# A minibinder for a SAM-dependent methyltransferase

The target is a SAM-dependent methyltransferase from Campylobacterales, possibly a single domain of it.

Target sequence: MDLQSKNIVYQIISRTKAATLSPTQKVFHLTQHEKTALQHIENDFFANICELTPEVFYYQGYFLPTKHFEISVFYYKHGLDSFSSQTLAKIKNLDVIDVGGFIGDSALIFQSFTNKNIYSFEATSHNYNLMLQTLKLNNTNRIVPVKKGLGSEKTTMTISILDSASSLIRDNTPYGSTQSEEIELITLDSYVKEHNLKIGLIKVDIEGFEMEFLKGAKETICSQKPAMILSIYHQASDFFDIKPMLESWNLGYTFRIYKPIDYNISLETTLMCEVLD

Starting binder sequence: MTIKERLEKIEKKVKEVKDELIEKKKNGKPYFDTEREYFDLKFAYDFHMYLYENDPDALKKFLKN

Predicted structure:
């Protein structure tokens, strides 16, 4: 793992410790580089998000049905440009798997990186319905919405709406954790076999279910060796154990830690995975 | 302060910020700063609990400085 990734890990660890030592105080100092980057984000990103109607929002050619344009998605493009030119060329001619598609925002970005299809998996009804609106607003024809989650087995499970990363359940939301939803899960391996897919990139952001996803995707990863962007910030076991798990598969992956400059210690930290020749 | 007492303080703070976040969402109040604080504190708590459960000597070293 390179020096930049090590420095990112040290920064997260140091700031995590500082946050617990002074729970009543703002606890870490931004570097001058971070301050400058955040100033550019305020002036060049947030200032350029436009409300066209109460139901349609716009940034640099992208339309969303909500005002929530994520810095990691639209400003940084998940760090995709940091993959090698060989990896980017491979991605261009293969399909993309978007695991935890949310409202379809990341899928819009992926269209610039592949000529093939983006399969966007979102298990919850609210986010899935917003994804359909996003696709319509952007007149897309290569994004395939799939109302299913990806895990280690075919099953159903119940999730709490309050525990999901649904920032869109804030106005008129009923009190507390009384809302739940049954979702359908399948494995990526079964979906890839059924549809005979060839995968260049897998992006995973499923709120702590990442290890279960990887168990259900092992055959695909082993045989096709796609580039991967894996969220490692939802829980400590993801931060510590995902990389060793993948290393144990002996596939020749190289790994980098990516952290977008934002207002958080660990939010949006990802493991960037690629096989280099 | 003992390691257990420190963990209890972090957990209590996580609960307080989570309750504040829920209240703001319920009442339509601006919650972005509270949500960011919650996610950072939740990760910090989970990080400490991971070390406590899996490598308590590493946690002890981590906290010693």
């Amino acid at each position: 793992m390179d020096l930049q990734s090590k420095n990112i890990v040290y920064q997260i660890i140091s700031r995590t410790k500082a946050a617990t030592l002074s729970p009543t105080q703002k606890v870490f100092h931004l570097t001058q580089h971070e301050k400058t980057a955040l100033q550019h984000i305020e002036n060049d990103f947030f200032a350029n998000i436009c409300e066209l109607t109460p139901e349609v929002f716009y940034y640099q050619g992208y339309f969303l049905p909500t005002k929530h344009f994520e810095i990691s998605v639209f400003y940084y493009k998940h760090g995709l440009d940091s993959f090698s030119s060989q990896t980017l060329a491979k991605i261009k001619n293969l399909d993309v798997i978007d695991v935890g598609g949310f409202i379809g925002d990341s899928a819009l970005i992926f269209q610039s990186f592949t000529n093939k299809n983006i399969y966007s998996f979102e298990a919850t009804s609210h986010n899935y319905n917003l994804m359909l609106q996003t696709l319509k607003l952007n007149n897309t024809n290569r994004i395939v919405p799939v109302k299913k989650g990806l895990g280690s087995e075919k099953t159903t499970m119940t999730i709490s709406i309050l525990d999901s990363a649904s920032s869109l359940i804030r106005d008129n939301t009923p009190y507390g954790s009384t809302q739940s939803e049954e979702i359908e899960l399948i494995t990526l391996d079964s979906y890839v076999k059924e549809h005979n897919l060839k995968i260049g990139l897998i992006k995973v952001d499923i709120e702590g279910f990442e290890m279960e996803f990887l168990k259900g995707a092992k055959e695909t990863i082993c045989s096709q060796k796609p580039a991967m962007i894996l969220s490692i910030y939802h829980q400590a076991s993801d931060f510590f154990d995902i990389k060793p798990m993948l290393e144990s598969w002996n596939l020749g992956y190289t790994f980098r830690i990516y952290k977008p400059i934002d207002y958080n210690i660990s939010l949006e930290t990802t493991l960037m995975c690629e096989v280099l020749d | 302060m003992t390691i257990k007492e420190r963990l209890e303080k972090i957990e209590k703070k996580v609960k307080e910020v989570k309750d504040e976040l829920i209240e703001k969402k319920k009442n339509g109040k601006p919650y972005f700063d509270t949500e960011r604080e919650y996610f950072d504190l939740k990760f910090a708590y989970d990080f400490h609990m991971y070390l406590y459960e899996n490598d308590p000597d590493a946690l002890k070293k981590f906290l010693k400085n």

All structures and effects on binding described here are computed, not measured.

Round 1. The edit is F47→N, in the binder's second helix, where the phenylalanine rests against I13, T16 and F240 of the target. It is predicted to destabilize the complex severely, and the starting design remains the incumbent. The variant has no reliable bound pose, so its contacts cannot be read. A small polar amide is probably a poor substitute for an aromatic ring on this largely nonpolar patch.

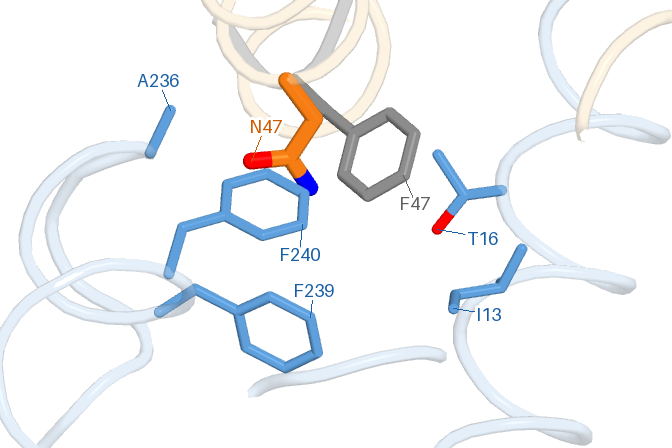
F47→N beside target I13, T16, F239 and F240, with the old side chain gray, the new one orange and target residues blue. In every panel, a dashed line is a polar contact in that particular model; some don't hold up in repeat predictions, and the text doesn't count them.

Round 2. I10→Y in the first helix is paired with F62→L in the third. I10 touches target T20, while F62 lies against target I13 and K17 and hydrogen-bonds to K17 through its backbone. The pair ranks higher and becomes the incumbent. Y10 spans target A19, T20 and P23, and L62 keeps both interactions with K17 but leaves I13. Binder F47 also gains target F239, and binder H48 gains target T16. Broader packing along this target helix may explain the gain, though neither edit can be credited alone.

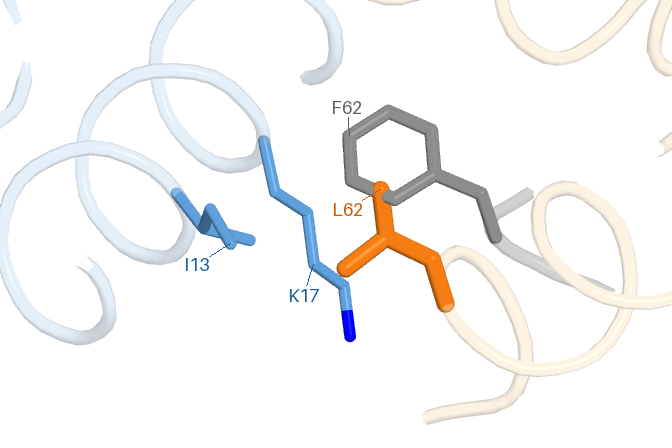
F62→L, shown with target I13 and K17.

Round 3. The edits are K13→Q in the first helix and D40→N in the second. K13 touches target P23. D40 sits against the target loop at N264 and I265, hydrogen-bonding to N264 and S266 and to the backbone of I265 and S266. The variant ranks far lower and is discarded. Q13 still touches P23, and N40 adds packing on target V27, but of its hydrogen bonds only the one to the I265 backbone survives. Binder R36 also loses its backbone bond to N264. The likely cause is this thinner network, since an amide accepts hydrogen bonds less well than a carboxylate, although Q13 may contribute.

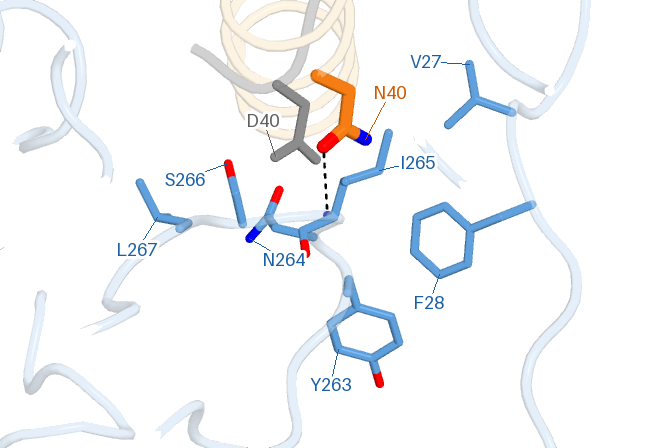
D40→N, shown with target V27, N264, I265 and S266.

Round 4. D40→Q and F43→L alter neighboring turns of the second helix. D40 bonds to the target's N264–S266 loop, and F43 nestles among target Y233, Q235, F239 and S266. Together they are predicted to weaken binding greatly, and the incumbent stands. No dependable pose emerges. Losing the short carboxylate, the aromatic ring or both could be responsible.

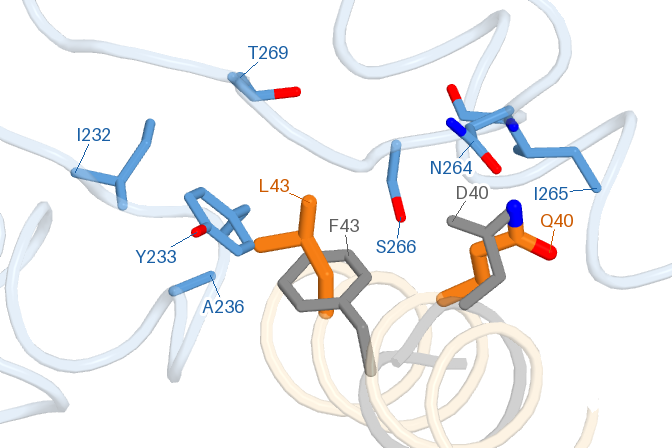
F43→L and D40→Q, shown with target Y233, N264, I265 and S266.

Round 5. E37→F replaces a second-helix glutamate that lies against target K26. The ranking is essentially unchanged, so the edit is not kept. F37 touches target Q25 instead, apparently trading one peripheral contact for another of similar worth.

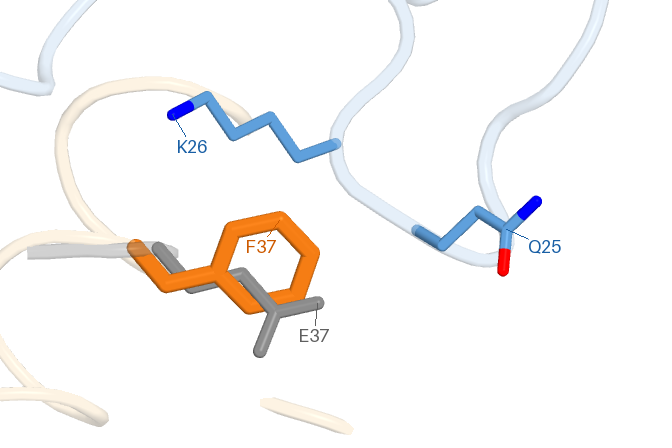
E37→F, shown with target Q25 and K26.

Round 6. K25→Y in the first helix accompanies F43→Y. K25 only grazes target L162, D163, S166 and S167, whereas F43 is seated among target Y233, Q235, F239 and S266. A large destabilization of the complex is predicted, and both edits are dropped. The binder shifts: Y25 meets target Y175, Y43 loses Q235 and F239, and binder D40 and K42 lose hydrogen bonds to the target backbone at S266 and H234, respectively. The hydroxyl of Y43 may be poorly accommodated, or the new ring at 25 may displace the binder.

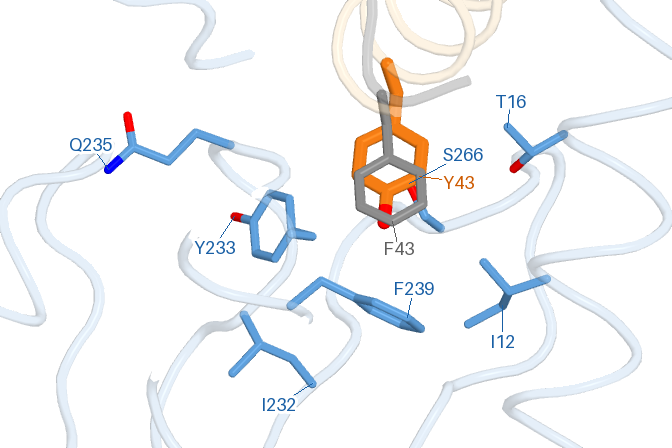
F43→Y, shown with target Y233, Q235, F239 and S266.

Round 7. K13→R changes the residue lying on target P23, and D40→V changes the one bonded to the target's N264–S266 loop. This design ranks far below the incumbent and is set aside. Its placement on the target is uncertain. Valine cannot form side-chain hydrogen bonds and is less suited to helices, which makes it the more likely cause.

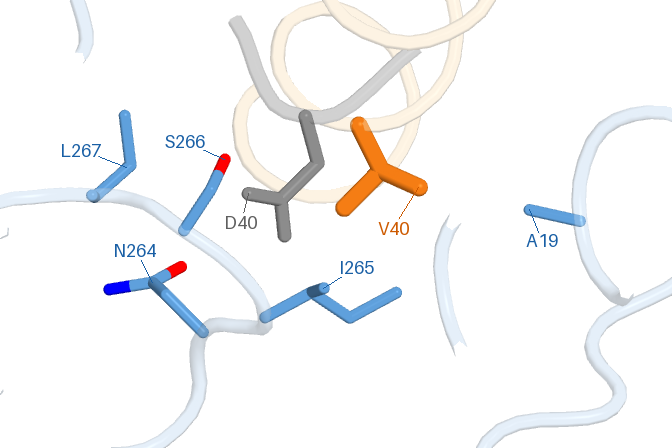
D40→V, shown with target N264, I265 and S266.

Round 8. K13→R now comes with F32→M in the second helix. The old residues touch target P23 and H68, respectively. Predicted binding is about the same, and the incumbent stays. Each new side chain keeps its predecessor's partner, suggesting that these contacts are undemanding. The tolerance of R13 here also points to D40→V as the main liability in round 7.

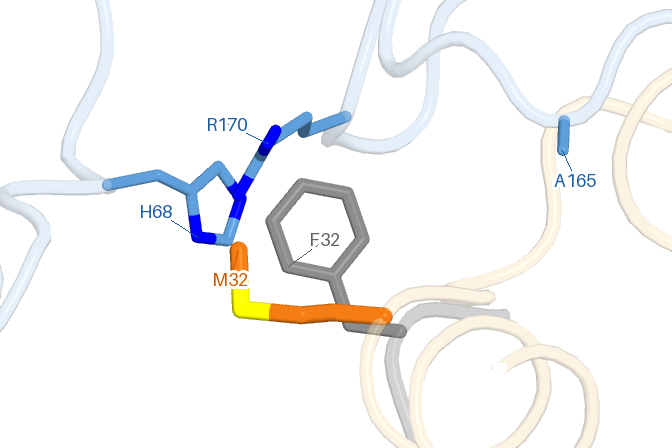
F32→M, shown with target H68, A165 and R170.

Round 9. Y50→I replaces a second-helix tyrosine that covers target A236, S237, F240 and D241 and hydrogen-bonds to D241. The edit is predicted to weaken binding and is not retained. I50 keeps the packing on A236, S237 and F240 but no longer reaches D241. Tyrosine probably suits this site because its ring covers nonpolar surface while delivering a hydroxyl to the acidic residue beyond.

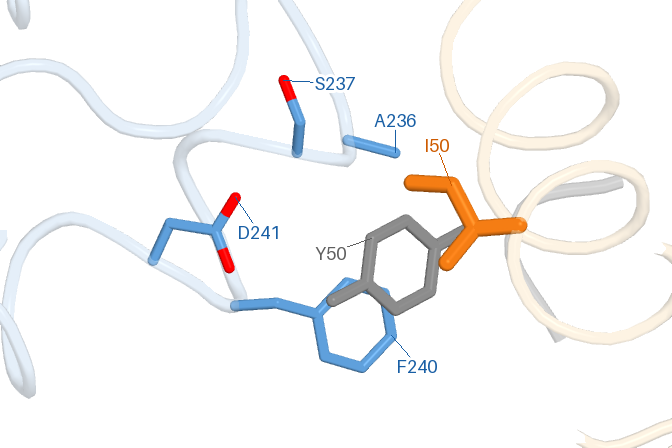
Y50→I, shown with target A236, S237, F240 and D241.

Round 10. F43→W enlarges the ring that sits among target Y233, Q235, F239 and S266. The change is predicted to stabilize the complex, and it enters the incumbent. W43 gives up Q235, keeps the other partners, extends to target I12, T16 and I265, and hydrogen-bonds to T16. The indole appears to fill the site more completely while offering a well-placed NH donor. Elsewhere, binder Y10 gains a bond to the backbone of target A19, and binder D40 loses its bond to the S266 backbone.

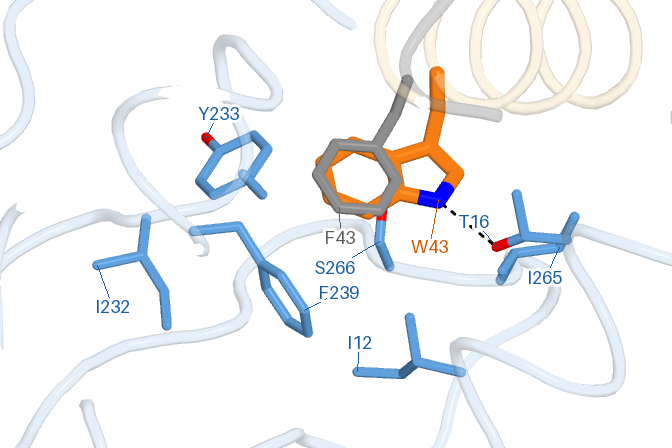
F43→W, shown with target I12, T16, Y233, F239, I265 and S266.

Round 11. K26→E reverses a charge in the first helix, and N65→V changes the binder's last residue. K26 leans on target Y175, and N65 just brushes target K17 and L21. The ranking holds steady, and neither edit is adopted. E26 still leans on Y175, while V65 scarcely reaches K17. Charge seems to matter little for the first contact, and the second is probably too slight to count.

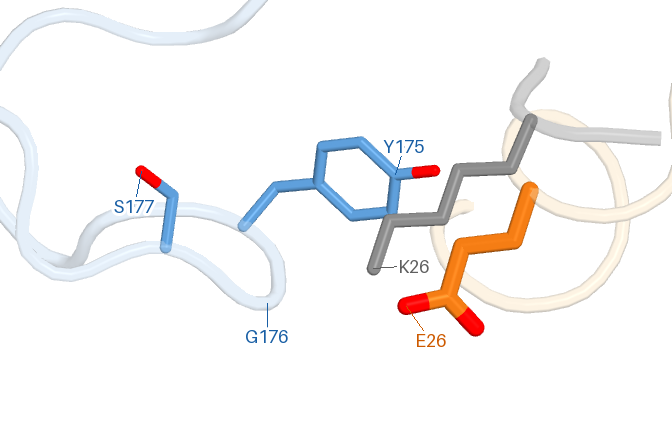
K26→E, shown with target Y175, G176 and S177.

Round 12. K18→R replaces a first-helix lysine in marginal contact with target D163. No appreciable change in stability is predicted, leaving the incumbent in place. R18 reaches target D171 and Y175, but binder K26 loses Y175, and binder E35 and F39 lose target I169. The gains and losses may simply cancel.

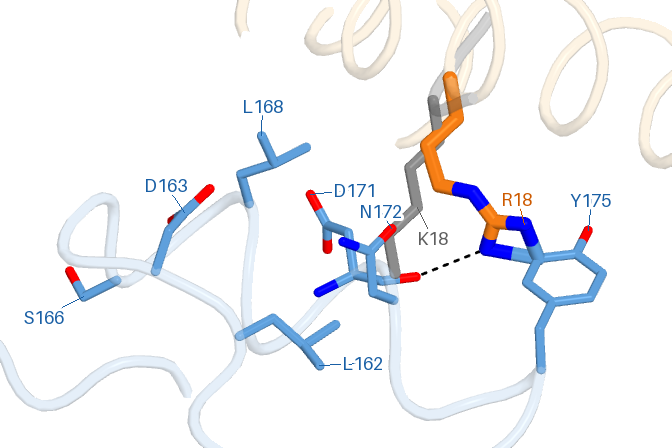
K18→R, shown with target D163, D171 and Y175.

Round 13. Y10→V is combined with E37→F. Y10 lies on target T20 and P23 and bonds to the A19 backbone, while E37 now hardly touches target K26. The combination is predicted to strengthen binding, and both edits are carried forward. V10 retains T20, and F37 spreads over target P23, T24 and Q25. Binder R6 gains T20, and binder L41 gains P23. Since E37→F alone was neutral in round 5, the smaller residue at 10 may let the ring and its neighbors settle onto this loop, although W43 has also arrived since then.

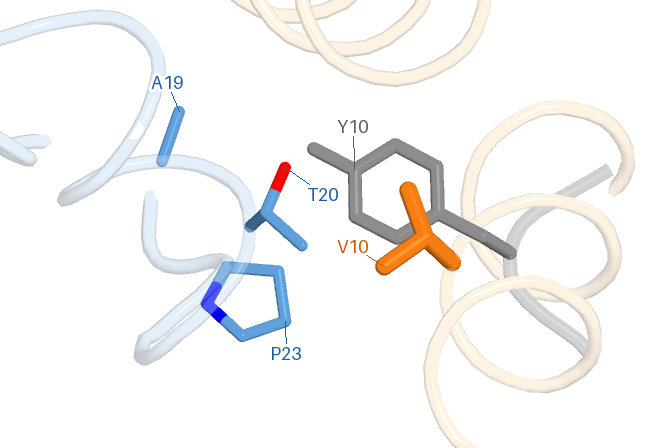
Y10→V, shown with target A19, T20 and P23.

Round 14. The edits are F37→S and D40→Q. F37 covers target P23–Q25, and D40 hydrogen-bonds to target N264 and the I265 backbone. The variant ranks lower than the incumbent, which is retained. S37 makes no lasting contact, and Q40 touches target F28 and I265 without the former hydrogen bonds. Binder R36 loses its backbone bond to N264, and binder W43 loses I265. The hold on both target loops appears to loosen, but the cost cannot be divided between the edits.

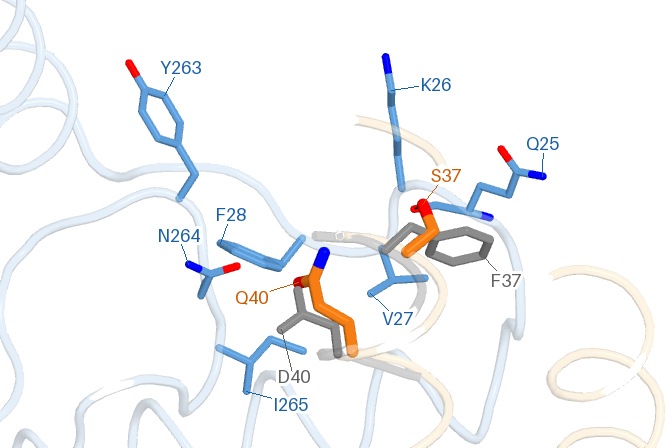
D40→Q and F37→S, shown with target Q25, F28, N264 and I265.

Round 15. H48→S shortens a second-helix residue that presses against target T16 and T20 and hydrogen-bonds to T20. A more stable complex is predicted, making this the new incumbent. S48 preserves the bond to T20 with much less bulk. Binder A44 now meets target A19, binder L63 meets T20, and binder R6 bonds to the backbone of target L21. Removing the imidazole plausibly lets the helices approach more closely.

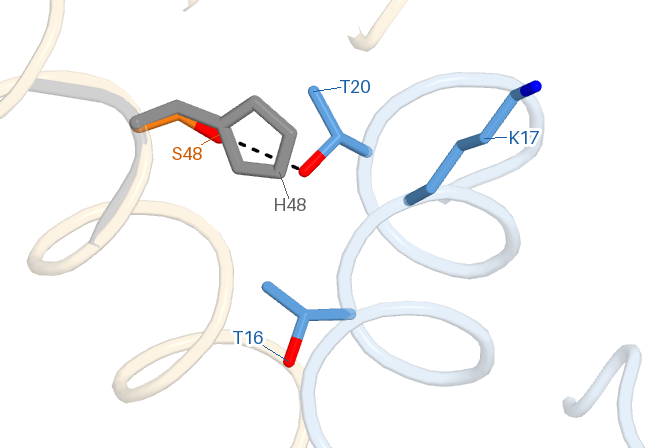
H48→S, shown with target T16, K17 and T20.

Round 16. R36→T and F39→I both fall in the second helix. R36 lies against target Y263 and N264, bonds to N264 through its backbone, and sits near the like charge of target K26. F39 rests on target L168 and I169. The pair ranks level with the incumbent and is not taken up. T36 keeps only the backbone bond, I39 skims target N264 and L267, and binder E35 picks up I169. Relief of charge repulsion may offset the lost packing.

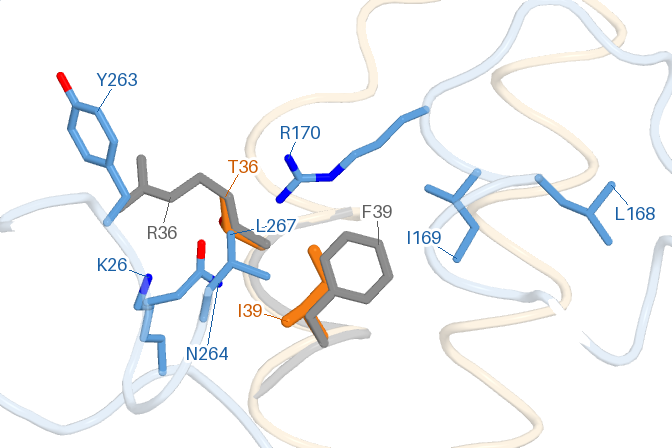
R36→T and F39→I, shown with target K26, L168, I169, Y263 and N264.

Round 17. K15→I alters a first-helix residue with no persistent target contact. Predicted binding is effectively unaffected, and the incumbent is kept. I15 makes no lasting contact either, as expected of a position away from the interface.

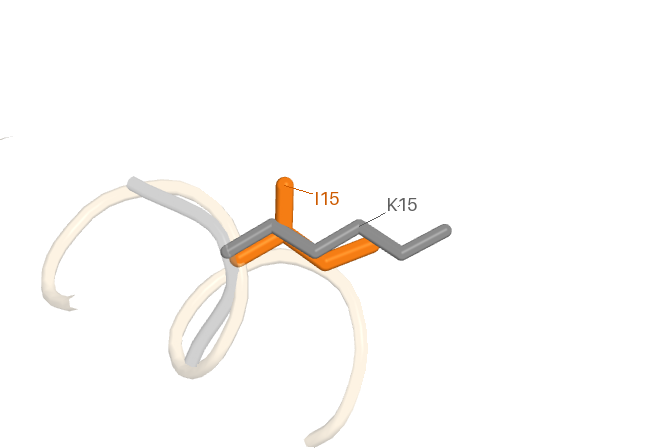
K15→I, with no target residue near enough to be drawn.

The best design overall is the incumbent from round 15, which differs from the start by I10→V, E37→F, F43→W, H48→S and F62→L. It ranks far higher than the starting design, and its interface is predicted with confidence.

Final binder sequence: MTIKERLEKVEKKVKEVKDELIEKKKNGKPYFDTERFYFDLKWAYDFSMYLYENDPDALKKLLKN

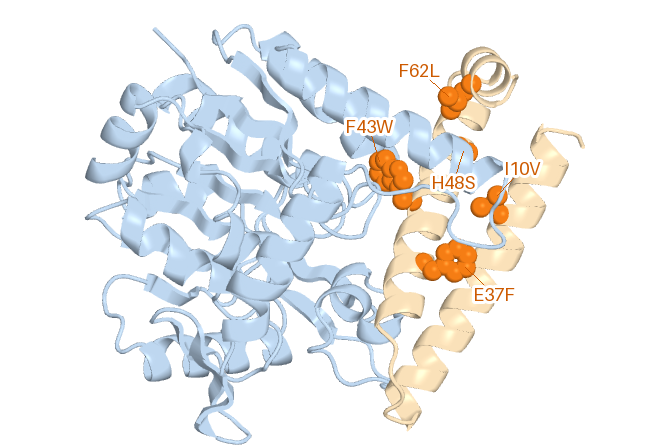
The final complex, with the target pale blue, the binder pale orange and side chains that differ from the start as orange spheres.

The predictions favor a binder whose second helix carries the interface on a row of aromatic side chains. Position 43 does best with tryptophan, which fills the site around target I12, Y233, F239 and I265 and bonds to T16. Position 47 favors a nonpolar ring against target I13, T16, F239 and F240, and position 50 a tyrosine that reaches target D241. Aspartate is the preferred partner at 40 for the target's N264–S266 loop: every design replacing it ranks lower, though each also carries a second edit.

Near target A19–Q25, the models favor compact residues, with serine at 48 bonding to target T20 and valine at 10 accompanied by phenylalanine at 37. Leucine at 62 is compatible with the contact to target K17, though its own contribution is untested. The changes to avoid are a small polar residue at 47, a side chain at 50 that falls short of D241 and, less certainly, loss of the carboxylate at 40 or leucine or tyrosine at 43. The substitutions tried at binder positions 15, 18, 26, 32, 36, 39 and 65 offer little predicted gain or loss.